# Fitting a minibinder to a nucleotidyl transferase domain

The binder covers a largely nonpolar patch on its target, made of one face of a helix, the loop leading into it, and a neighboring strand with the residues just beyond. The target is a polymerase nucleotidyl transferase domain-containing protein from the Terrabacteria group, possibly represented here by a single domain.

Target sequence: MDPIVGDRLEEVAALCRAANIRRLDLFGSAALGTVDPETSDLDYVVDLGEYEPGVAMRYLRFAEALGTLFGRAVDLGTVPSIKDPTFKAEVDRTSRRIFGEQ

Starting 92-residue minibinder: SPPHFDLSGLSEKQLLEVADVLEEILNKLLSKTKDKEAIKGIKDNLIVIKKVDAGLVNMQYAAELVIWDIFEESDDEELLEELKKRVEKIMN

Co-folded model of the target and the binder:
Amino acid sequence: MDPIVGDRLEEVAALCRAANIRRLDLFGSAALGTVDPETSDLDYVVDLGEYEPGVAMRYLRFAEALGTLFGRAVDLGTVPSIKDPTFKAEVDRTSRRIFGEQ
Amino acid sequence: SPPHFDLSGLSEKQLLEVADVLEEILNKLLSKTKDKEAIKGIKDNLIVIKKVDAGLVNMQYAAELVIWDIFEESDDEELLEELKKRVEKIMN
């Protein structure tokens, strides 16, 4: 896991609790420890739990908070959206749980 | 239960077209509903999706969740069917 994320896991956990996130995974370059400081986005998959009214706002506020914490763009996918086989294979190969139960 | 729409593969231009459809549907819902605050809240989310500065937010996933919220907040089957048809046209 790249230190850019690994050094801030308690802050990430605080954001997850505030947004009522069920699980959060890191994948891609940040999970592999290969972040390019100038160009890489931070890639996440979020499990928002059971959807309730206001889920779009909850997602948007959480994504904004993550981006603010790291000072860079984040790519925040949702669990139901992992349908593309190429994207799913990358997530399955590289993902690391950083918040929530397995 | 609201459906989970899959907008994967759409270009940025196509995703902006989806956002415009959603705004039109939300405006129609605002003219017909007593609970305007929930619909206004959903519409405000579209502003974030459409901003250039929204590089902190993936437009595809945000739009999918906005659609879910619209289906949850509305029982207007005619407007929901219009939404489905117009989004499907953009996808093709």

The binder's third helix lies across the patch, meeting target residues such as Tyr51, Val55, Ala56 and Tyr59. Its second helix reaches target Met57 and Leu60, and its N-terminal loop reaches target Tyr51, Pro80 and Lys83.

Nothing here is measured: all structures and effects on binding are a model's predictions. Each design adds mutations to the binder, starting from the best design so far.

## Phe5→Tyr

Q: What does Phe5→Tyr, which adds a hydroxyl in the N-terminal loop, do to binding?

A: It is predicted to strengthen binding and is carried forward. Neither ring makes a lasting contact with the target, and binder Val48 loses touch with target Leu60, so the contacts do not explain the result.

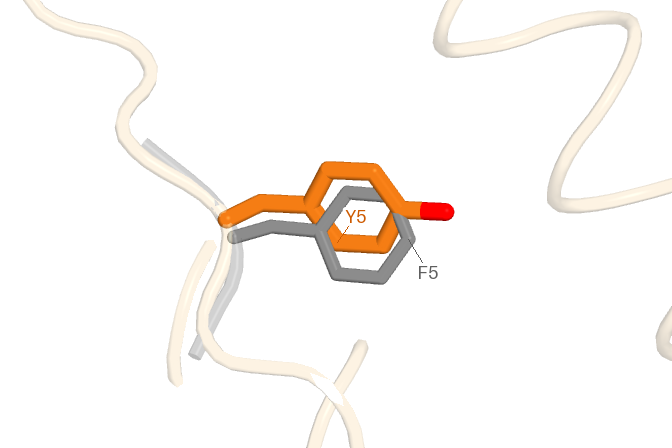
Phe5→Tyr, with the old side chain gray and the new one orange; target residues, blue in close-ups, are too distant to appear. Dashes in these pictures mark polar contacts in a single prediction; the discussion ignores those that don't recur across predictions.

## Leu56→Phe and Asp69→Asn

Q: How does Leu56→Phe, in a loop, fare together with Asp69→Asn in the third helix?

A: The design is a poorer predicted binder and is set aside. Binder Asp69 hydrogen-bonds to the backbone of target Gly54, Val55 and Ala56, whereas Asn69 bonds to that of target Tyr51 and Glu52, and the binder shifts. Binder Phe56 also loses leucine's faint contacts. Either mutation could be responsible.

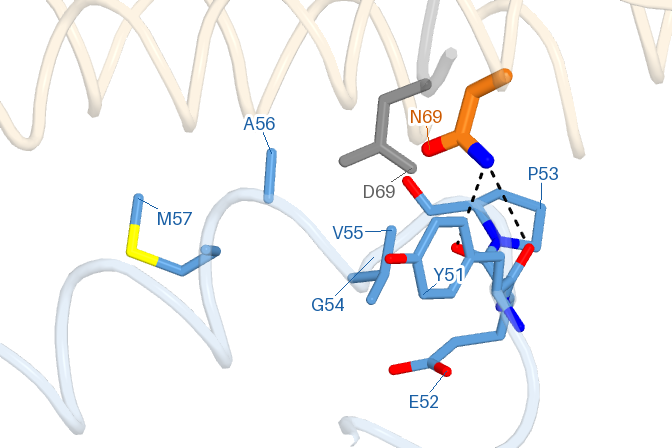
Asp69→Asn beside the target stretch from Tyr51 to Met57.

## Leu22→Ala

Q: What happens when Leu22→Ala trims a side chain in the first helix?

A: Predicted binding is about the same, and leucine stays. Neither residue engages the target, which probably accounts for the indifference.

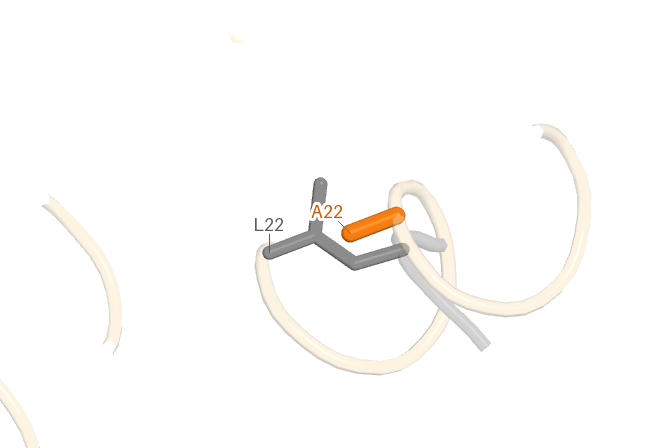
Leu22→Ala, with no target residue near enough to draw.

## Asn58→Ile

Q: Asn58→Ile makes a loop residue just before the third helix nonpolar. What follows?

A: A large predicted loss follows, and the mutation is dropped. Binder Asn58 hydrogen-bonds to target Asp75, which an isoleucine side chain cannot do. The binder instead docks differently, with Ile58 against target Tyr51, Ala56 and Tyr59. New nonpolar contacts need not be progress when they come with a rearranged interface.

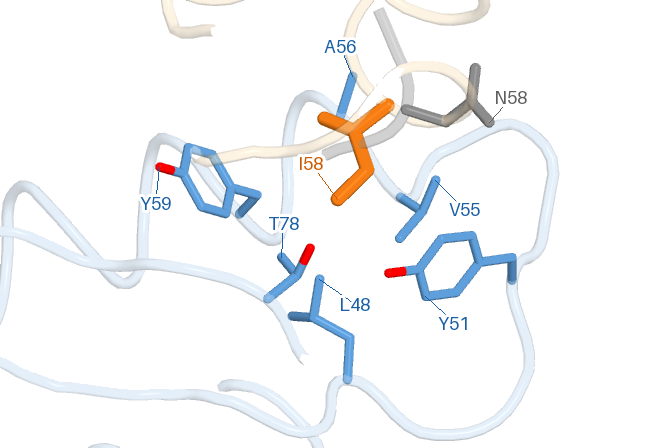
Asn58→Ile, with the old binder laid onto the new pose, near target Tyr51, Ala56 and Tyr59.

## Ile49→Val

Q: Does removing one carbon from the second helix, through Ile49→Val, matter?

A: Expected affinity hardly moves, so isoleucine is retained. Valine gives up the contact with target Leu60, but binder Val48 picks it up, and binder Asn58 adds hydrogen bonds to target Tyr59 and the backbone of target Val74. These changes may offset one another.

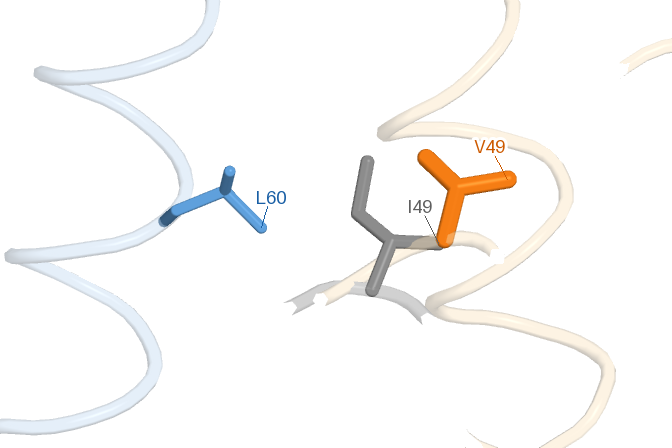
Ile49→Val next to target Leu60.

## Leu56→Ile

Q: Leu56→Ile moves the branch point of a loop side chain. How does the design respond?

A: It is a comparable predicted binder and is not adopted. Leucine grazes target Ala63, Arg72 and Val74, while isoleucine rests against target Glu64. Neither arrangement seems to offer an advantage.

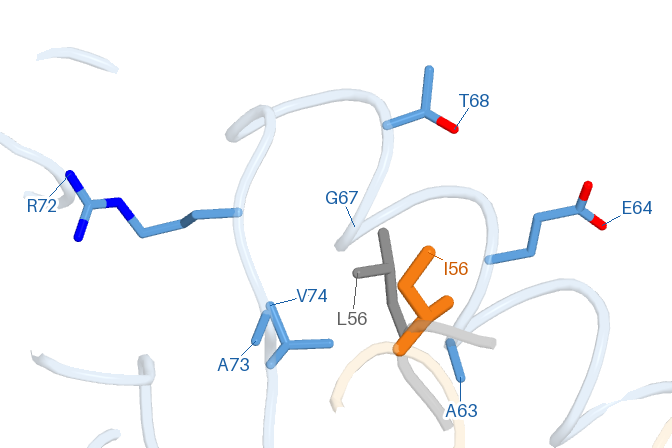
Leu56→Ile near target Ala63, Glu64, Arg72 and Val74.

## Asn58→Phe

Q: What comes of placing an aromatic ring before the third helix with Asn58→Phe?

A: It is expected to reduce affinity sharply and is discarded. The ring cannot reproduce the hydrogen bond to target Asp75, and the binder can no longer be placed reliably. Together with the isoleucine result, this suggests that the site suits a small polar side chain.

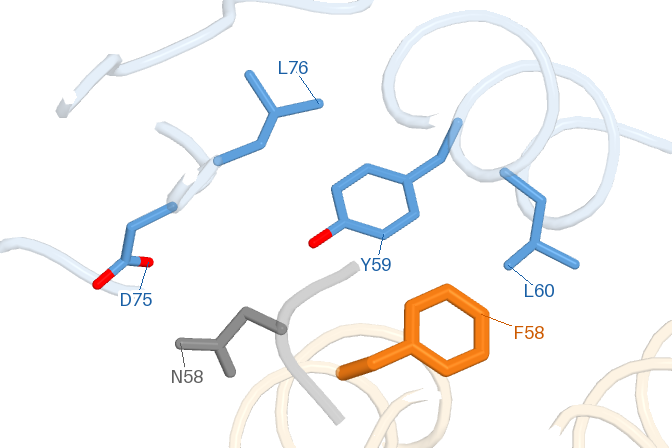
Asn58→Phe among target Tyr59, Leu60, Asp75 and Leu76.

## Leu65→Asp

Q: How does the interface take Leu65→Asp, which adds a negative charge to the third helix?

A: The design is a far poorer predicted binder, so leucine remains. Binder Leu65 nestles among target Leu48, Tyr51, Val55, Ala56 and Tyr59; with aspartate, no trustworthy arrangement emerges. Burying a carboxylate here would probably strip away its water without supplying a countercharge.

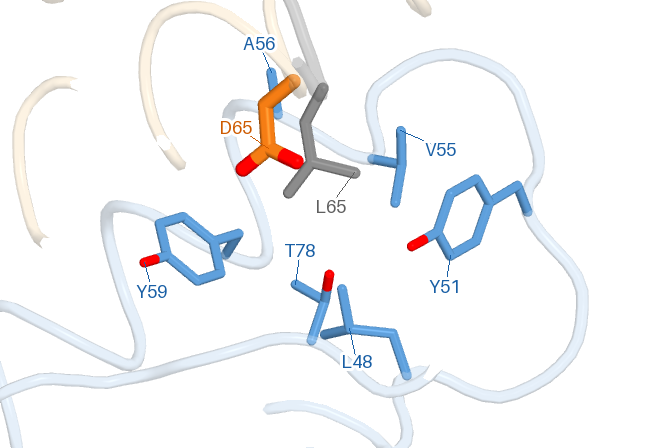
Leu65→Asp, laid onto the earlier design's pose, amid target Leu48, Tyr51, Val55, Ala56 and Tyr59.

## Gly41→His

Q: Gly41→His adds a side chain to the second helix. What is the effect?

A: It is expected to enhance affinity, and this becomes the best design so far. Glycine only brushes target Met57, and histidine only brushes target Pro53, but the helix's other contacts reorganize. Binder Asp44 and Ile47 now meet target Met57, and binder Val48 meets target Ala56, while binder Asn45 and Ile49 lose contacts. The benefit may come from this reseating, or from replacing a flexible glycine within a helix.

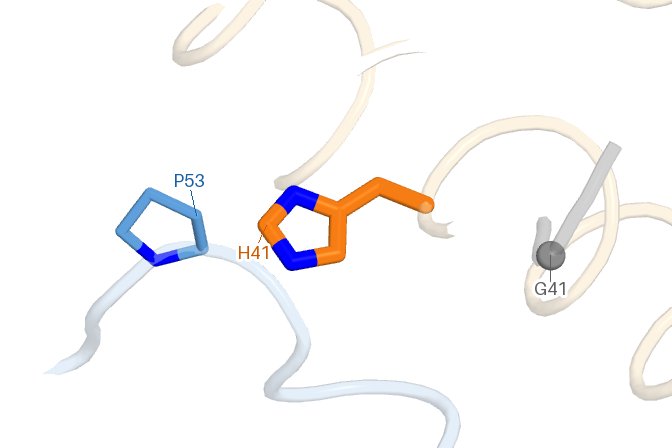
Gly41→His beside target Pro53.

## Tyr61→His

Q: What does a smaller ring in the third helix, from Tyr61→His, bring?

A: There is no clear predicted gain or loss, and tyrosine is kept. Histidine still touches target Tyr59 and Gly77 but lets go of target Leu76 and Ser81, suggesting that those latter contacts are dispensable.

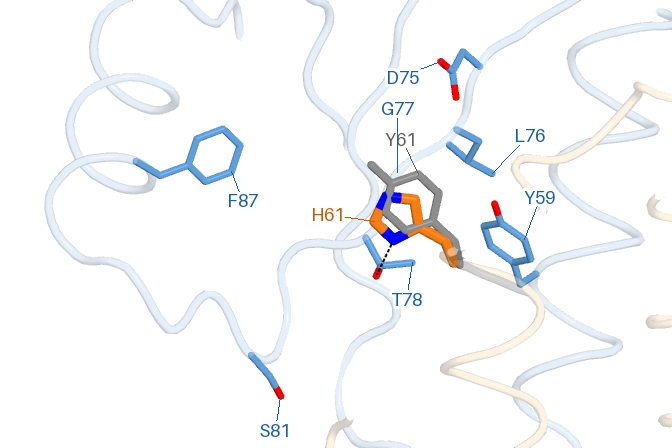
Tyr61→His facing target Tyr59, Leu76, Gly77 and Ser81.

## Asp69→Met

Q: Asp69→Met trades a carboxylate for a flexible nonpolar chain. Which way does binding go?

A: Predicted binding stays roughly level, and aspartate remains. Methionine gives up the hydrogen bonds to the backbone of target Gly54, Val55 and Ala56 and leans on target Pro53, which binder Glu72 releases. Aspartate suits the exposed backbone amides at the start of a helix, yet a nonpolar contact can apparently stand in.

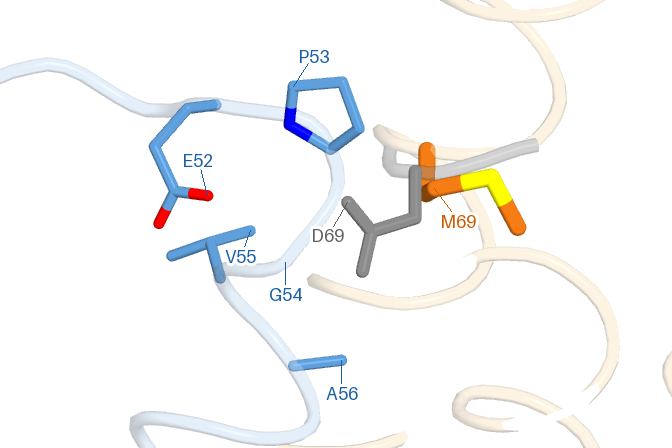
Asp69→Met along the target stretch from Glu52 to Ala56.

## Tyr61→Leu

Q: What if Tyr61→Leu replaces the ring with an aliphatic side chain?

A: The result is a similar predicted binder, which is not carried forward. Leucine keeps target Tyr59 and Gly77 and exchanges target Leu76 and Ser81 for Thr78, while binder Ser8 and Asn58 gain contacts. All three residues tried here reach target Tyr59 and Gly77, which may be the position's main job.

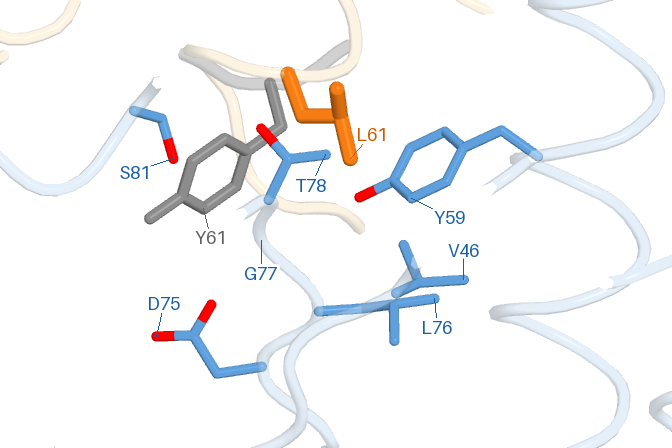
Tyr61→Leu near target Tyr59, Gly77 and Thr78.

## Tyr5→Phe

Q: Tyr5→Phe restores the starting residue in the N-terminal loop. How does it compare now?

A: Expected affinity is essentially unchanged, and tyrosine stays. Neither residue holds on to the target, although binder His4 loses its contact with target Tyr51. The hydroxyl's earlier advantage may therefore depend on the rest of the design.

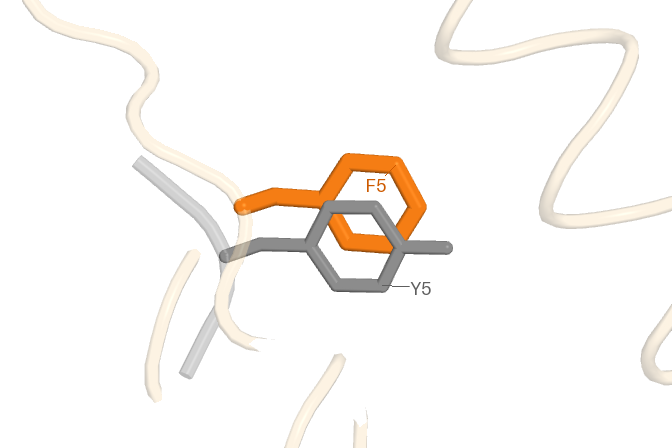
Tyr5→Phe, with the target too far away to show.

## Leu65→Val and Asp69→Gln

Q: How do Leu65→Val and Asp69→Gln, a turn apart on the third helix, act together?

A: They are predicted to weaken binding greatly, and both are dropped. Glutamine preserves aspartate's hydrogen bonds to the target backbone. The shorter valine still reaches target Val55 and Ala56 but loses target Leu48, Tyr51 and Tyr59. An underfilled pocket is the likelier cause, though neither mutation is tested alone.

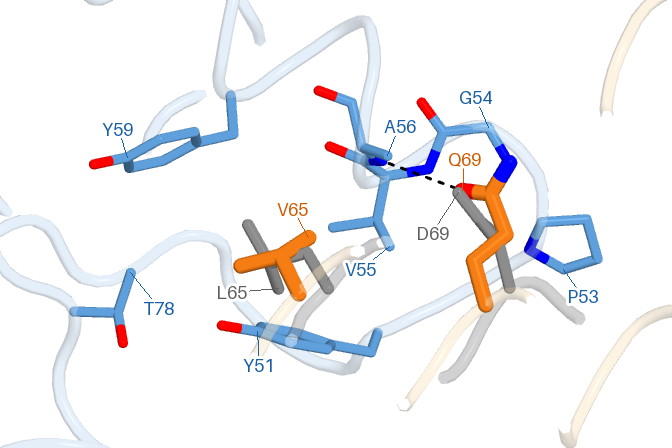
Leu65→Val and Asp69→Gln against target Tyr51, Gly54, Val55, Ala56 and Tyr59.

## His4→Met and Ala63→Leu

Q: What results from pairing His4→Met in the N-terminal loop with Ala63→Leu in the third helix?

A: The pair gives a predicted gain, and both join the best design so far. Methionine, like histidine, lies against target Tyr51 and Pro80, whose rings may prefer a nonpolar partner. Binder position 63 has no lasting target contact before or after, so any effect there is probably indirect. Elsewhere, binder Ala62 gains target Tyr59 and binder Leu65 loses target Leu48. Neither mutation can be credited alone.

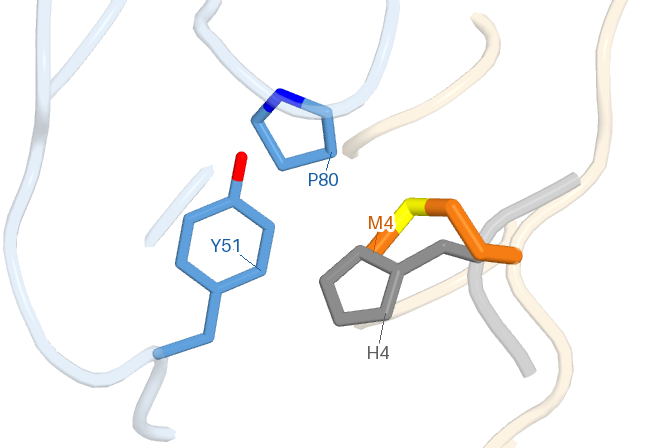
His4→Met beside target Tyr51 and Pro80.

## Val66→Ile

Q: Val66→Ile adds one carbon to the third helix. What does it change?

A: It brings a large predicted loss, so valine stays. Valine skims target Ala56, whereas isoleucine presses against it. Binder His41, Asp44 and Ile47 lose their contacts, binder Asn45 returns to target Met57 and Leu60, and binder Met4 gains a backbone hydrogen bond to target Lys83. The extra bulk may lever the second helix out of its preferred seat.

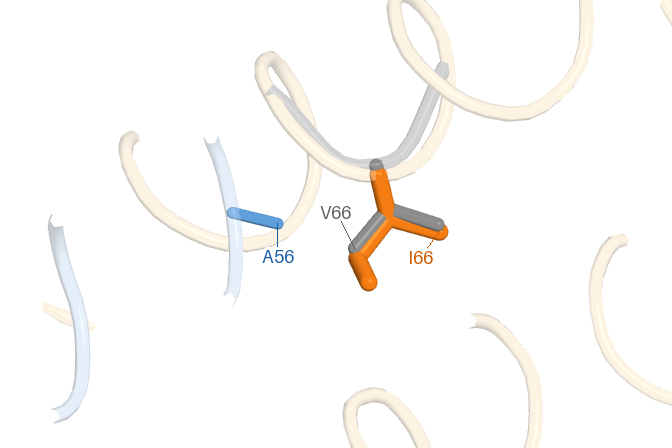
Val66→Ile next to target Ala56.

## His41→Ala and Asp44→Lys

Q: In the second helix, His41→Ala removes a ring and Asp44→Lys reverses a charge. What is the outcome?

A: Predicted binding is much the same, and neither is kept. Alanine loses histidine's contact with target Pro53, lysine maintains the one with target Met57, and binder Glu73 gains a hydrogen bond to the backbone of target Gly54. Avoiding glycine may matter more than having histidine, although the paired mutation could mask a cost.

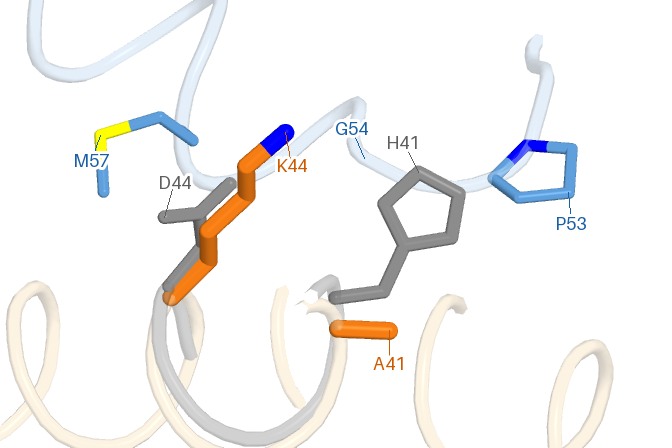
His41→Ala and Asp44→Lys near target Pro53, Gly54 and Met57.

## Lys51→Arg and Ala62→Ile

Q: How does the design fare with Lys51→Arg in the second helix and Ala62→Ile in the third?

A: Expected affinity barely changes, and the pair is left out. Arginine retains lysine's contact with target Leu60 and its salt bridge to target Glu64. Isoleucine touches target Leu60 as well as Tyr59, and binder Leu65 regains target Leu48. Lost hydrogen bonds, from binder Asn58 to target Asp75 and from binder Glu64 to target Ser81, may cancel the added packing.

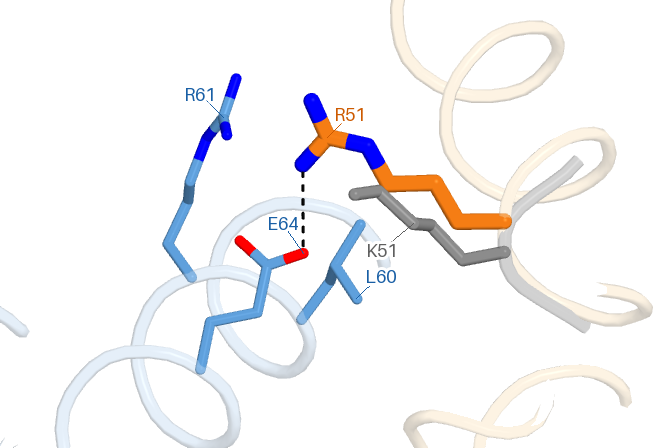
Lys51→Arg beside target Leu60, Arg61 and Glu64.

## What this target wants from a binder

The best design overall carries His4→Met, Phe5→Tyr, Gly41→His and Ala63→Leu. It is a far better predicted binder than the start, with a confidently modelled interface.

Final sequence: SPPMYDLSGLSEKQLLEVADVLEEILNKLLSKTKDKEAIKHIKDNLIVIKKVDAGLVNMQYALELVIWDIFEESDDEELLEELKKRVEKIMN

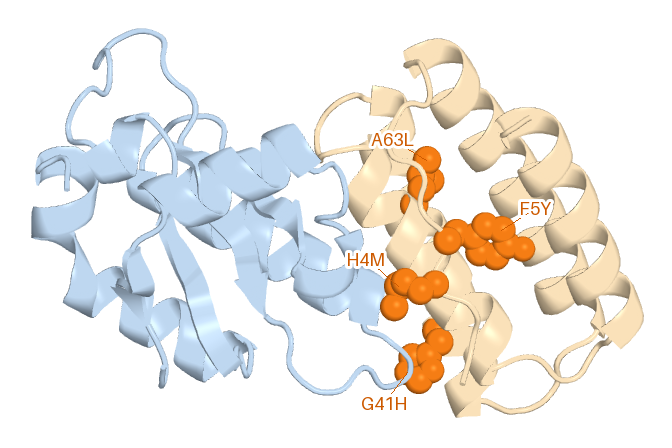
The final complex, with the target pale blue, the binder pale orange and the side chains that differ from the start as orange spheres.

The predictions favor an interface built around the binder's third helix. Binder position 65 wants a nonpolar side chain with leucine's reach, to fill the space among target Tyr51, Val55, Ala56 and Tyr59. Next door, binder Val66 appears to have little room to grow. In the preceding loop, the small, polar binder Asn58 is favored opposite target Asp75.

Around that core, the predictions favor a second helix seated on target Met57 and Leu60, probably without glycine at binder position 41. Lysine or arginine at binder position 51 pairs with target Glu64, and binder Met4 covers target Tyr51 and Pro80. There is latitude at binder position 61, which accepts tyrosine, histidine or leucine, and at 69, which accepts aspartate or methionine.

The binder changes to avoid, according to the predictions, are a negative charge at 65 and probably a shorter side chain there, added bulk at 66, and a large nonpolar residue at 58.